The target was a serine/threonine protein kinase from Thermoactinomycetaceae.

Target sequence: MDHQFIESLIEQVEFQVYPDNRVVTVHQIPEELQLVGKGTDAVVVRHLAYPRFAFKVYARERLDKLENEYKVYQQLGDSPYFCVCYSKGSRFLVLSYEQGPTLYECLEQGIVIPEQVIIDVEQARAYVRKVGLNPRDIHLKNIIMQNGRAKLIDVSEYIREGNDGRWEHLLQAYELFYPLIRGKRIPHWIIELVKRLYYKQVHQQFSLMEFGRWFLHLFRNVKQDEDHVGKGEK

Starting minibinder: MTEIKKLFVPDFQGGLTVTLKIIRDDDGNIKEVEVTTDKDDMEIEVSMYPSDDDPNVYVWAIIVSKDGKILVIIVFKNNIRVFPLN

Folding the sequences together gives this model.
Amino acid sequence: MDHQFIESLIEQVEFQVYPDNRVVTVHQIPEELQLVGKGTDAVVVRHLAYPRFAFKVYARERLDKLENEYKVYQQLGDSPYFCVCYSKGSRFLVLSYEQGPTLYECLEQGIVIPEQVIIDVEQARAYVRKVGLNPRDIHLKNIIMQNGRAKLIDVSEYIREGNDGRWEHLLQAYELFYPLIRGKRIPHWIIELVKRLYYKQVHQQFSLMEFGRWFLHLFRNVKQDEDHVGKGEK
Amino acid sequence: MTEIKKLFVPDFQGGLTVTLKIIRDDDGNIKEVEVTTDKDDMEIEVSMYPSDDDPNVYVWAIIVSKDGKILVIIVFKNNIRVFPLN
């Protein structure tokens, strides 16, 4: 890979980050680069000449996160659960390009999430602890599915101590509620609203059962409306 | 093109009245929603999301809370639906 060539292209990538952890707003991507992902601190781009690589480009305000994620990848080493990190540049990581829908996209598209994905995430979390890291920030957008198997992305938070409880909530939701929505498409606005409500409540007295029952009530009412719209009735 | 809707939520302090002032554009689409309540110190969050089935129609979500506790969630596209959080 011509590192100086990639550096010069990535220097032209411009996007805006926000203090409230919104997804970035992209202002400029050179024609030679293809935007393939956006996060809160970074964008992911590809170059046609290097189809096996993904370039995770950090905002200049977030270079501390680049350094943390690079250190995490060095400590993770090779594993089936994570990307390969080949090197770093001035504001980017060179990662293996990993294709597949996020679990978020699986919910939106009605793609079934098999139990093996859950097992894989549990194995990945155990591996992270074994190497002396903390499997944090594991949520629907940070897990991709490839041929019915899981791969975890965005590992920068693994250097922080403690457990944020996010995976435990997802695991319980999968066990208790996923069978009732399995294979059904969930509109993205429902997923976003549920995430917003979870964020507002998770630091208070949180009840997963009450939250899950509310979600199922909302989902069932929306599915009924979608059916009626298709029929042209009142 | 202004429409006012009042919604009564009975489970809070003798009842909470939420007033929606819905402003539509010339095509009849909702342009703006202004939200007020009859109680003091309510947190009101208004969000809009593109609908999945019609990109010209937005789903509006209104979260009314107090002291971090959600009291009511109002969700509507063309018709108003109320989902109280029990």

Every structure and every verdict on binding here came from a computed prediction of the interface, not from measurement.

## Mutant 1: Glu45His

We began with the binder swap Glu45His, which ranked worse than the parent sequence, our running best. Glu45, on strand 4, had formed salt bridges with the target's Arg196 and Lys200. With histidine there, the binder could not be placed reliably. Histidine is mostly uncharged, so the likely cost was the loss of a negative charge beside those basic residues.

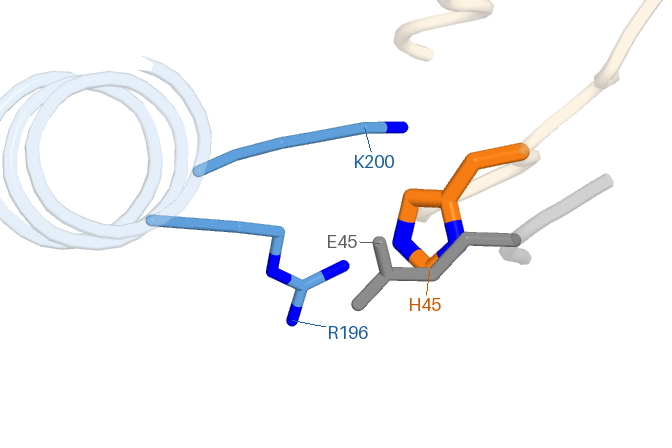
Glu45His near target Arg196 and Lys200, with the old side chain in gray, the new one in orange and target residues in blue. Only one of the repeated predictions is pictured each time, with dashes for its possible hydrogen bonds; the text counts only contacts that most of the models share.

## Mutant 2: Glu45Arg

At the same position, Glu45Arg was predicted to be deleterious. No dependable binding mode emerged, but we could reason from the parent sequence: arginine would bring a positive charge toward the target's Arg196 and Lys200, probably turning attraction into repulsion.

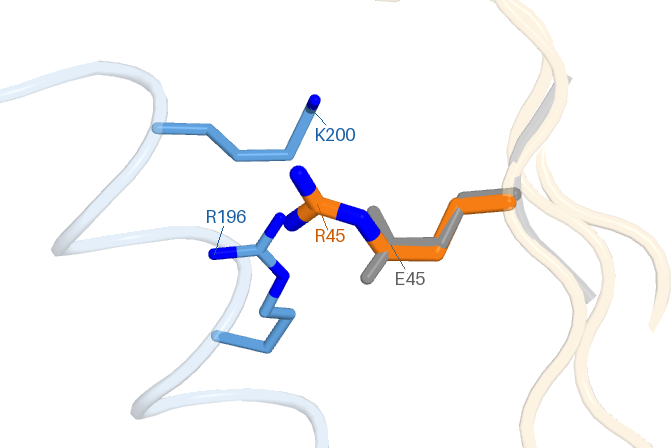
Glu45Arg laid onto the parent's pose, beside target Arg196 and Lys200.

## Mutant 3: Phe83His

Over on strand 7, Phe83His was predicted to be neutral. The phenylalanine had rested against the target's His217, Leu218 and Asn221, and histidine kept those neighbors. Apparently a smaller, more polar ring could cover this partly polar stretch of helix about as well. With nothing gained, Phe83 stayed.

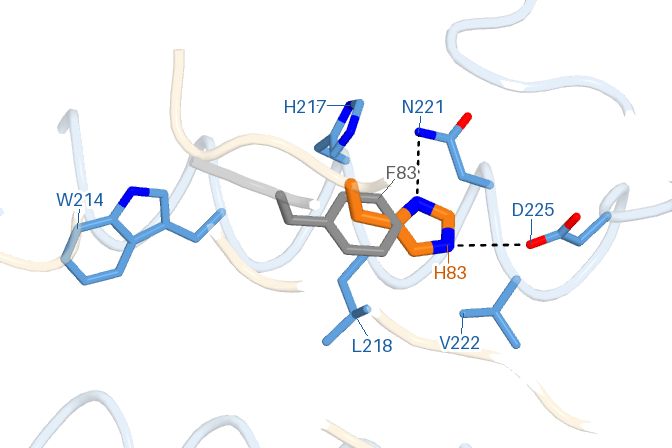
Phe83His among target residues including His217, Leu218 and Asn221.

## Mutant 4: Asp52Pro

The loop swap Asp52Pro scored below the parent sequence. Asp52 had made a salt bridge with the target's Arg185, leaned on Pro187 and hydrogen-bonded to the backbone of His188. The mutant's placement was uncertain. Proline offers neither the charge nor the hydrogen-bonding side chain, and it restricts the backbone; any of these could have mattered.

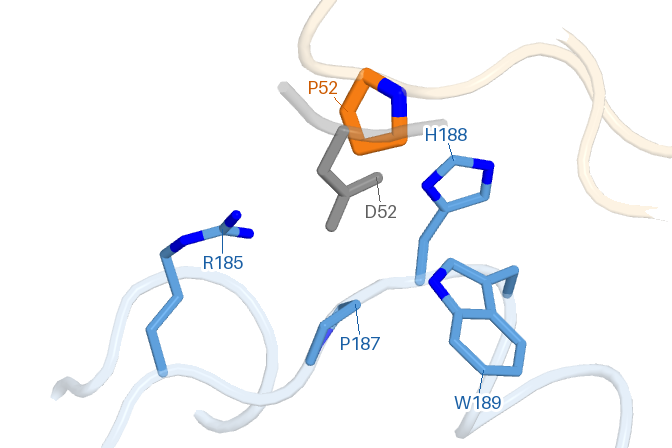
Asp52Pro laid onto the parent's pose, with target Arg185, Pro187, His188 and Trp189.

## Mutant 5: Ala61Lys

Ala61Lys, on strand 5, was expected to reduce affinity. The alanine's methyl group had sat against the target's Leu193, and the lysine mutant gave no trustworthy complex. A long, charged side chain was plausibly hard to accommodate at such a close, nonpolar contact.

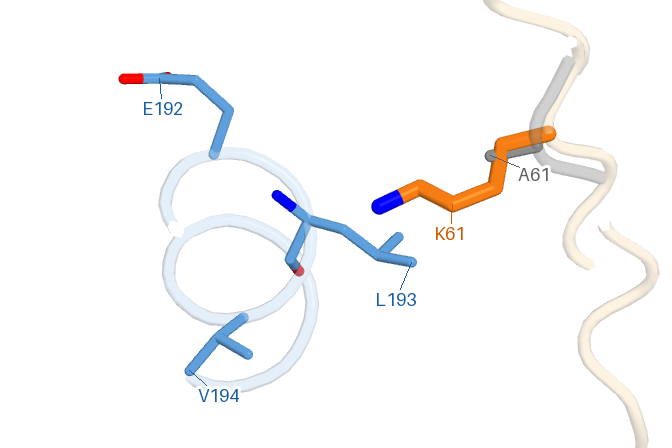
Ala61Lys laid onto the parent's pose, near target Glu192, Leu193 and Val194.

## Mutant 6: Ile73Trp

Next came Ile73Trp on strand 6, and it ranked worse. Ile73 had nestled against the target's Leu197 and Trp214, whereas the tryptophan's contacts could not be assigned with confidence. Both side chains are hydrophobic, so size or shape was the more likely problem.

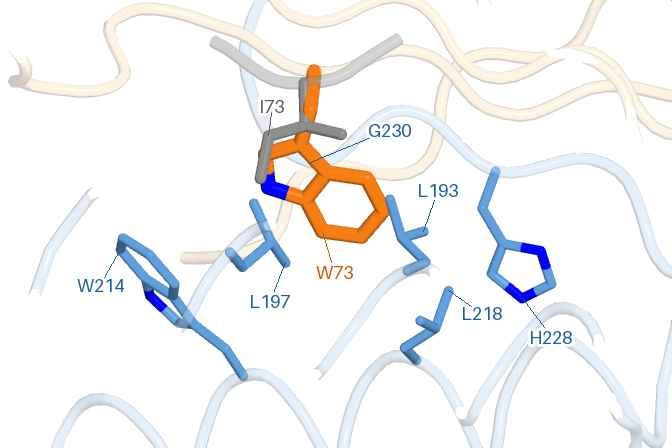
Ile73Trp with target residues including Leu193, Leu197, Trp214 and Leu218.

## Mutant 7: Val75Glu and Asn86His

Together, Val75Glu and Asn86His were predicted to be deleterious. Val75, on strand 6, had lain against the target's Trp189, while Asn86, at the binder's tail, only grazed target Glu210. The mutant had no well-defined pose. Putting a charge against an aromatic surface looked like the costlier change, but neither swap was tested alone.

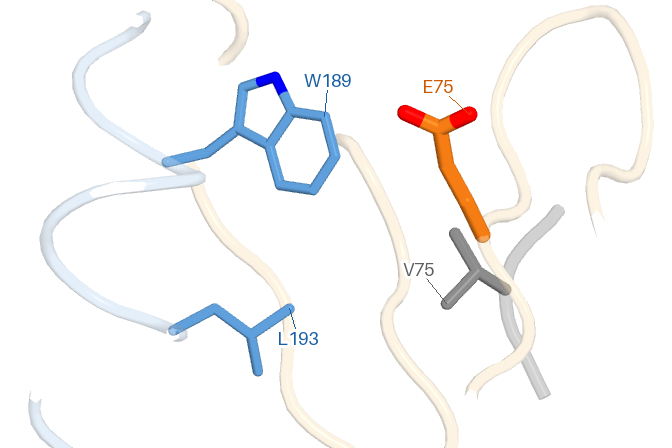
Val75Glu beside target Trp189 and Leu193.

## Mutant 8: Ala61Asp and Ile63Glu

A pair on strand 5, Ala61Asp and Ile63Glu, scored below the parent sequence. Ala61 had touched the target's Leu193, and Ile63 its Leu197 and Lys200; the new arrangement remained unresolved. You might have expected acids to suit the nearby lysine, but burying carboxylates against leucines may have cost more than that attraction could repay.

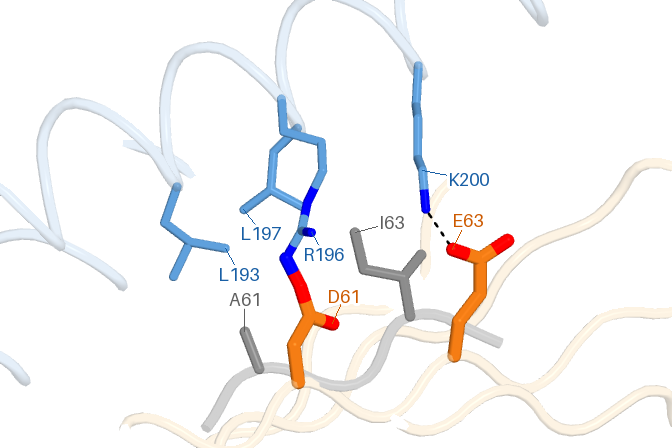
Ala61Asp and Ile63Glu with target Leu193, Arg196, Leu197 and Lys200.

## Mutant 9: Val59Lys

On the same strand, Val59Lys was expected to reduce affinity. Val59 had helped cover the target's Trp189, and with lysine no convincing pose appeared. Lysine can interact favorably with an aromatic ring, but this spot seemed to prefer a compact, nonpolar side chain.

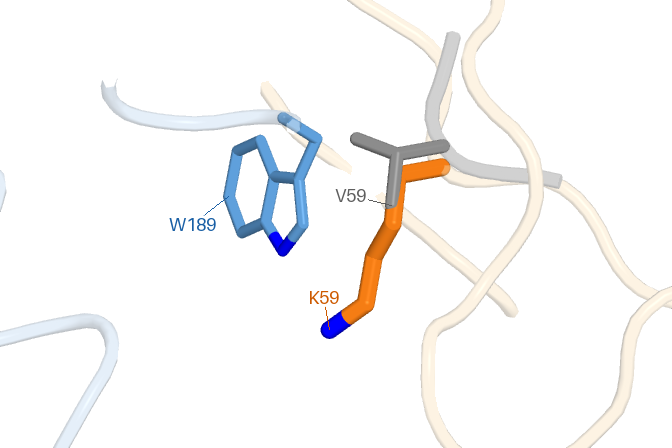
Val59Lys next to target Trp189.

## Mutant 10: Ala61Val and Leu85Lys

Combining Ala61Val with Leu85Lys gave a mutant that ranked worse. Ala61 had met the target's Leu193, and Leu85, on strand 7, its Trp214. Valine may have crowded the former contact, or lysine may have spoiled the latter. Without a reliable structure or separate swaps, we could not tell.

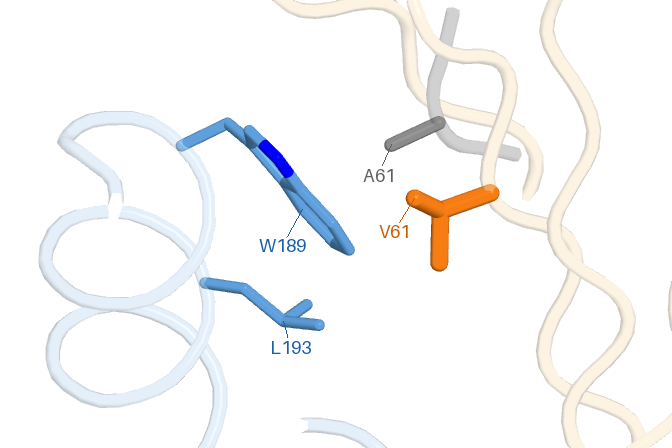
Ala61Val near target Trp189 and Leu193.

## Mutant 11: Glu45Gln

Back on strand 4, Glu45Gln scored below the parent sequence. Glutamine keeps nearly the shape of glutamate but cannot form its salt bridges with target Arg196 and Lys200, and the binder's position again became uncertain. Alongside the histidine and arginine results, this suggested that the negative charge itself mattered.

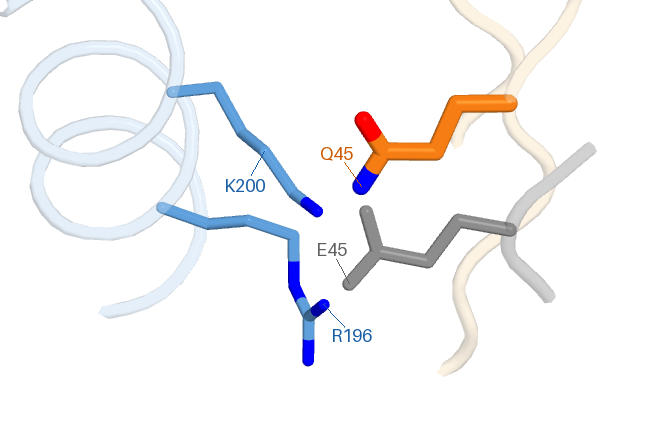
Glu45Gln with target Arg196 and Lys200.

## Mutant 12: Glu45Arg and Pro50Arg

Glu45Arg returned with Pro50Arg, and the pair was predicted to be deleterious. Pro50, also on strand 4, had made no lasting contact, and the mutant could not be positioned with confidence. Losing Glu45's salt bridges to target Arg196 and Lys200 could have sufficed, since Glu45Arg alone had ranked worse. The parent sequence was still the starting design.

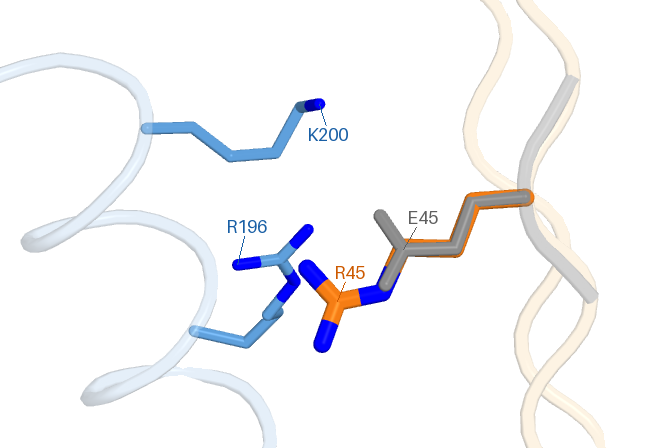
Glu45Arg laid onto the parent's pose, near target Arg196 and Lys200.

## Mutant 13: Asn29Tyr

The loop swap Asn29Tyr ranked far better, and this mutant became the parent sequence. Asn29 had lacked a consistent partner, whereas tyrosine lay against Lys234, the last residue of the target chain. An aromatic ring offers a broad face for a lysine's hydrocarbon stem.

The binder also shifted. Its Val72 now met target Leu197 and Trp214, and its Ile74 met Trp189. Meanwhile, binder Ala61, Ile73 and Val75 lost contact with Leu193, Leu197 and Trp189, respectively. The large predicted gain may therefore have owed something to this repacking as well as to the tyrosine's own contact.

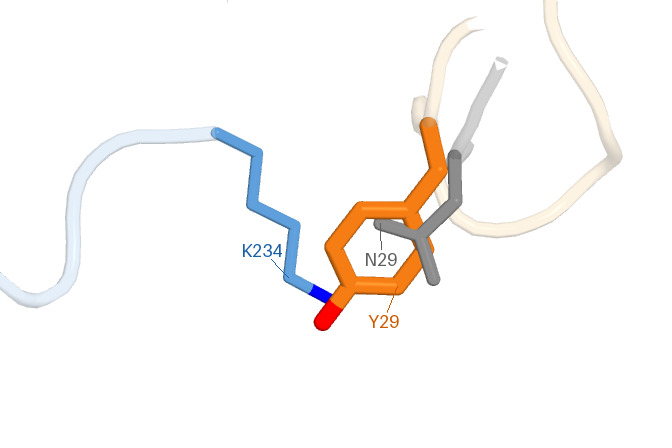
Asn29Tyr beside target Lys234.

## Mutant 14: Pro84Ser

Made on this new parent sequence, Pro84Ser was expected to reduce affinity. Pro84, on strand 7, had only brushed the target's Trp214, and serine held no stable contact. The pose moved again: binder Ala61 and Ile73 recovered their original packing, but Val72 left target Leu197 and Trp214, and Glu43 lost its salt bridge to target Lys200. Perhaps proline's rigidity had supported the parent's arrangement.

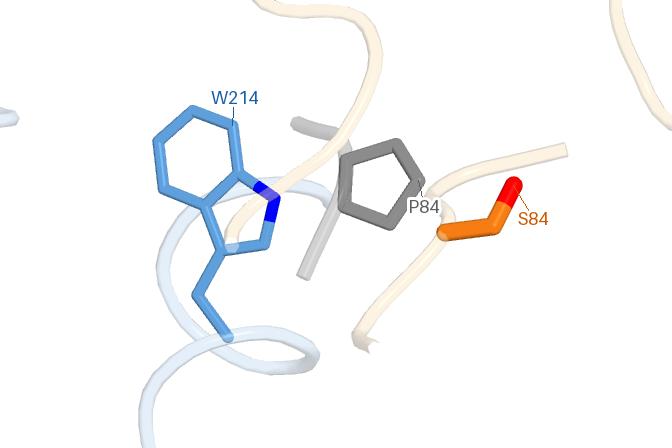
Pro84Ser next to target Trp214.

## Mutant 15: Glu43Gln and Ile70Tyr

With Glu43Gln and Ile70Tyr, the design ranked worse. On strand 4, Gln43 gave up the salt bridge to target Lys200. On strand 6, Tyr70 kept the isoleucine's contacts with target Leu197, Lys200 and Gln201 and added a hydrogen bond to the backbone of Lys200. Elsewhere, packing around target Trp189 was reshuffled, and binder Ile63 parted from Leu197. The lost charge may have outweighed the new bond, though the swaps were never separated.

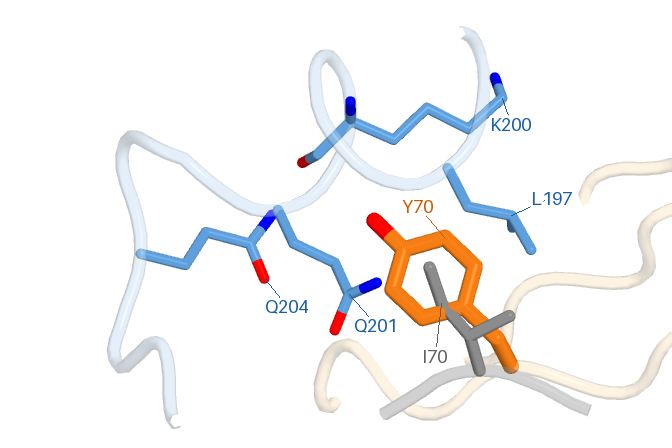
Ile70Tyr with target Leu197, Lys200, Gln201 and Gln204.

## Mutant 16: Ser47Leu and Phe76Gln

Ser47Leu with Phe76Gln was expected to enhance affinity, and both entered the parent sequence. Neither original residue had engaged the target consistently. Now Leu47, on strand 4, just reached target Arg196, and Gln76, on strand 6, skimmed Trp189. Binder Asn86 gained a hydrogen bond to target Gln201, while Ile70 lost touch with target Leu197. These small changes did not clearly explain the gain, and neither swap could claim it alone.

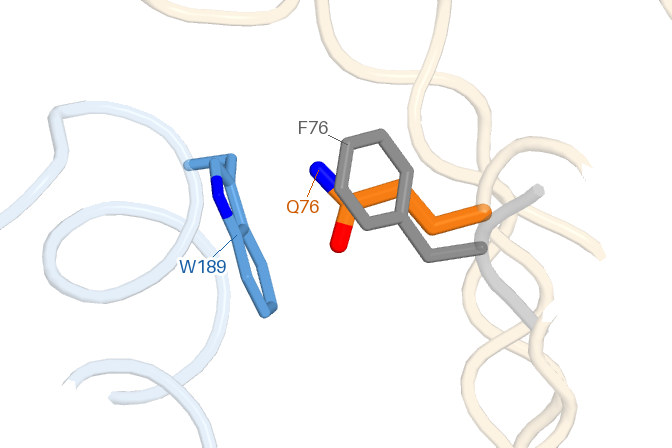
Phe76Gln beside target Trp189.

## Mutant 17: Arg81Lys

Arg81Lys, on strand 7, scored about level with the parent sequence. Lysine preserved the hydrogen bond to target Asn221 and the salt bridge to Asp225, suggesting that either positive side chain would serve. Binder Asn79 and Asn86 lost their hydrogen bonds to target Asp225 and Gln201 at no evident cost. Arg81 was retained.

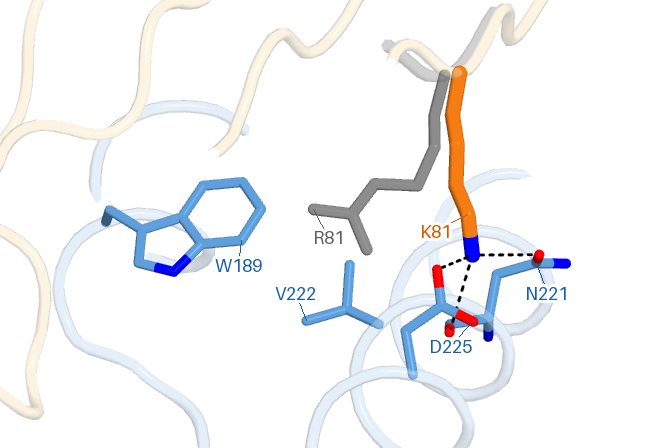
Arg81Lys with target Trp189, Asn221, Val222 and Asp225.

## The resulting design

The best design overall was mutant 16, carrying Asn29Tyr, Ser47Leu and Phe76Gln. It ranked far better than the start, and its interface was predicted with confidence.

Final sequence: MTEIKKLFVPDFQGGLTVTLKIIRDDDGYIKEVEVTTDKDDMEIEVLMYPSDDDPNVYVWAIIVSKDGKILVIIVQKNNIRVFPLN

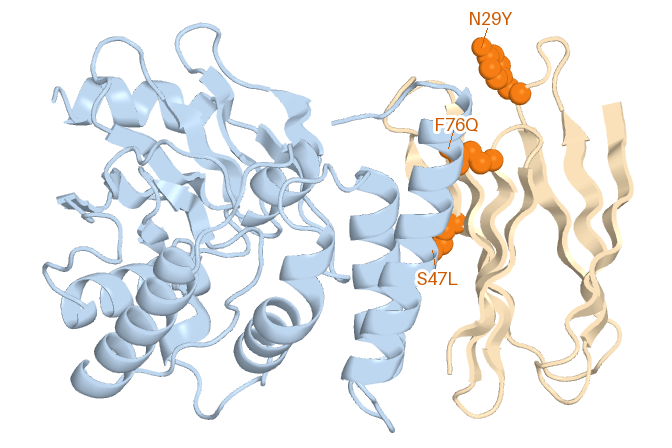
The whole final complex, with the target in pale blue, the binder in pale orange and side chains that differ from the start as orange spheres.

So what did this target want from a binder? The predictions favored a nonpolar sheet face laid across its helices. Binder Tyr49, Val59 and Ile74 covered target Trp189, Ala61 met Leu193, and Ile63, Val72 and Leu85 gathered around Leu197 and Trp214. Tyrosine at loop position 29 brought the largest predicted gain, and Leu47 with Gln76 helped as a pair.

Around that core, the predictions favored complementary charges: binder Glu43 and Glu45 facing target Lys200 and Arg196, and arginine or lysine at 81 facing target Asp225. Aspartate was preferred to proline at 52, beside target His188, and proline to serine at 84, beside Trp214. Position 83 accepted either phenylalanine or histidine.

The changes to avoid, by these predictions, were removing the acid at 45, putting tryptophan at 73, and bringing charge into the nonpolar face, shown most directly by lysine at 59 or 61.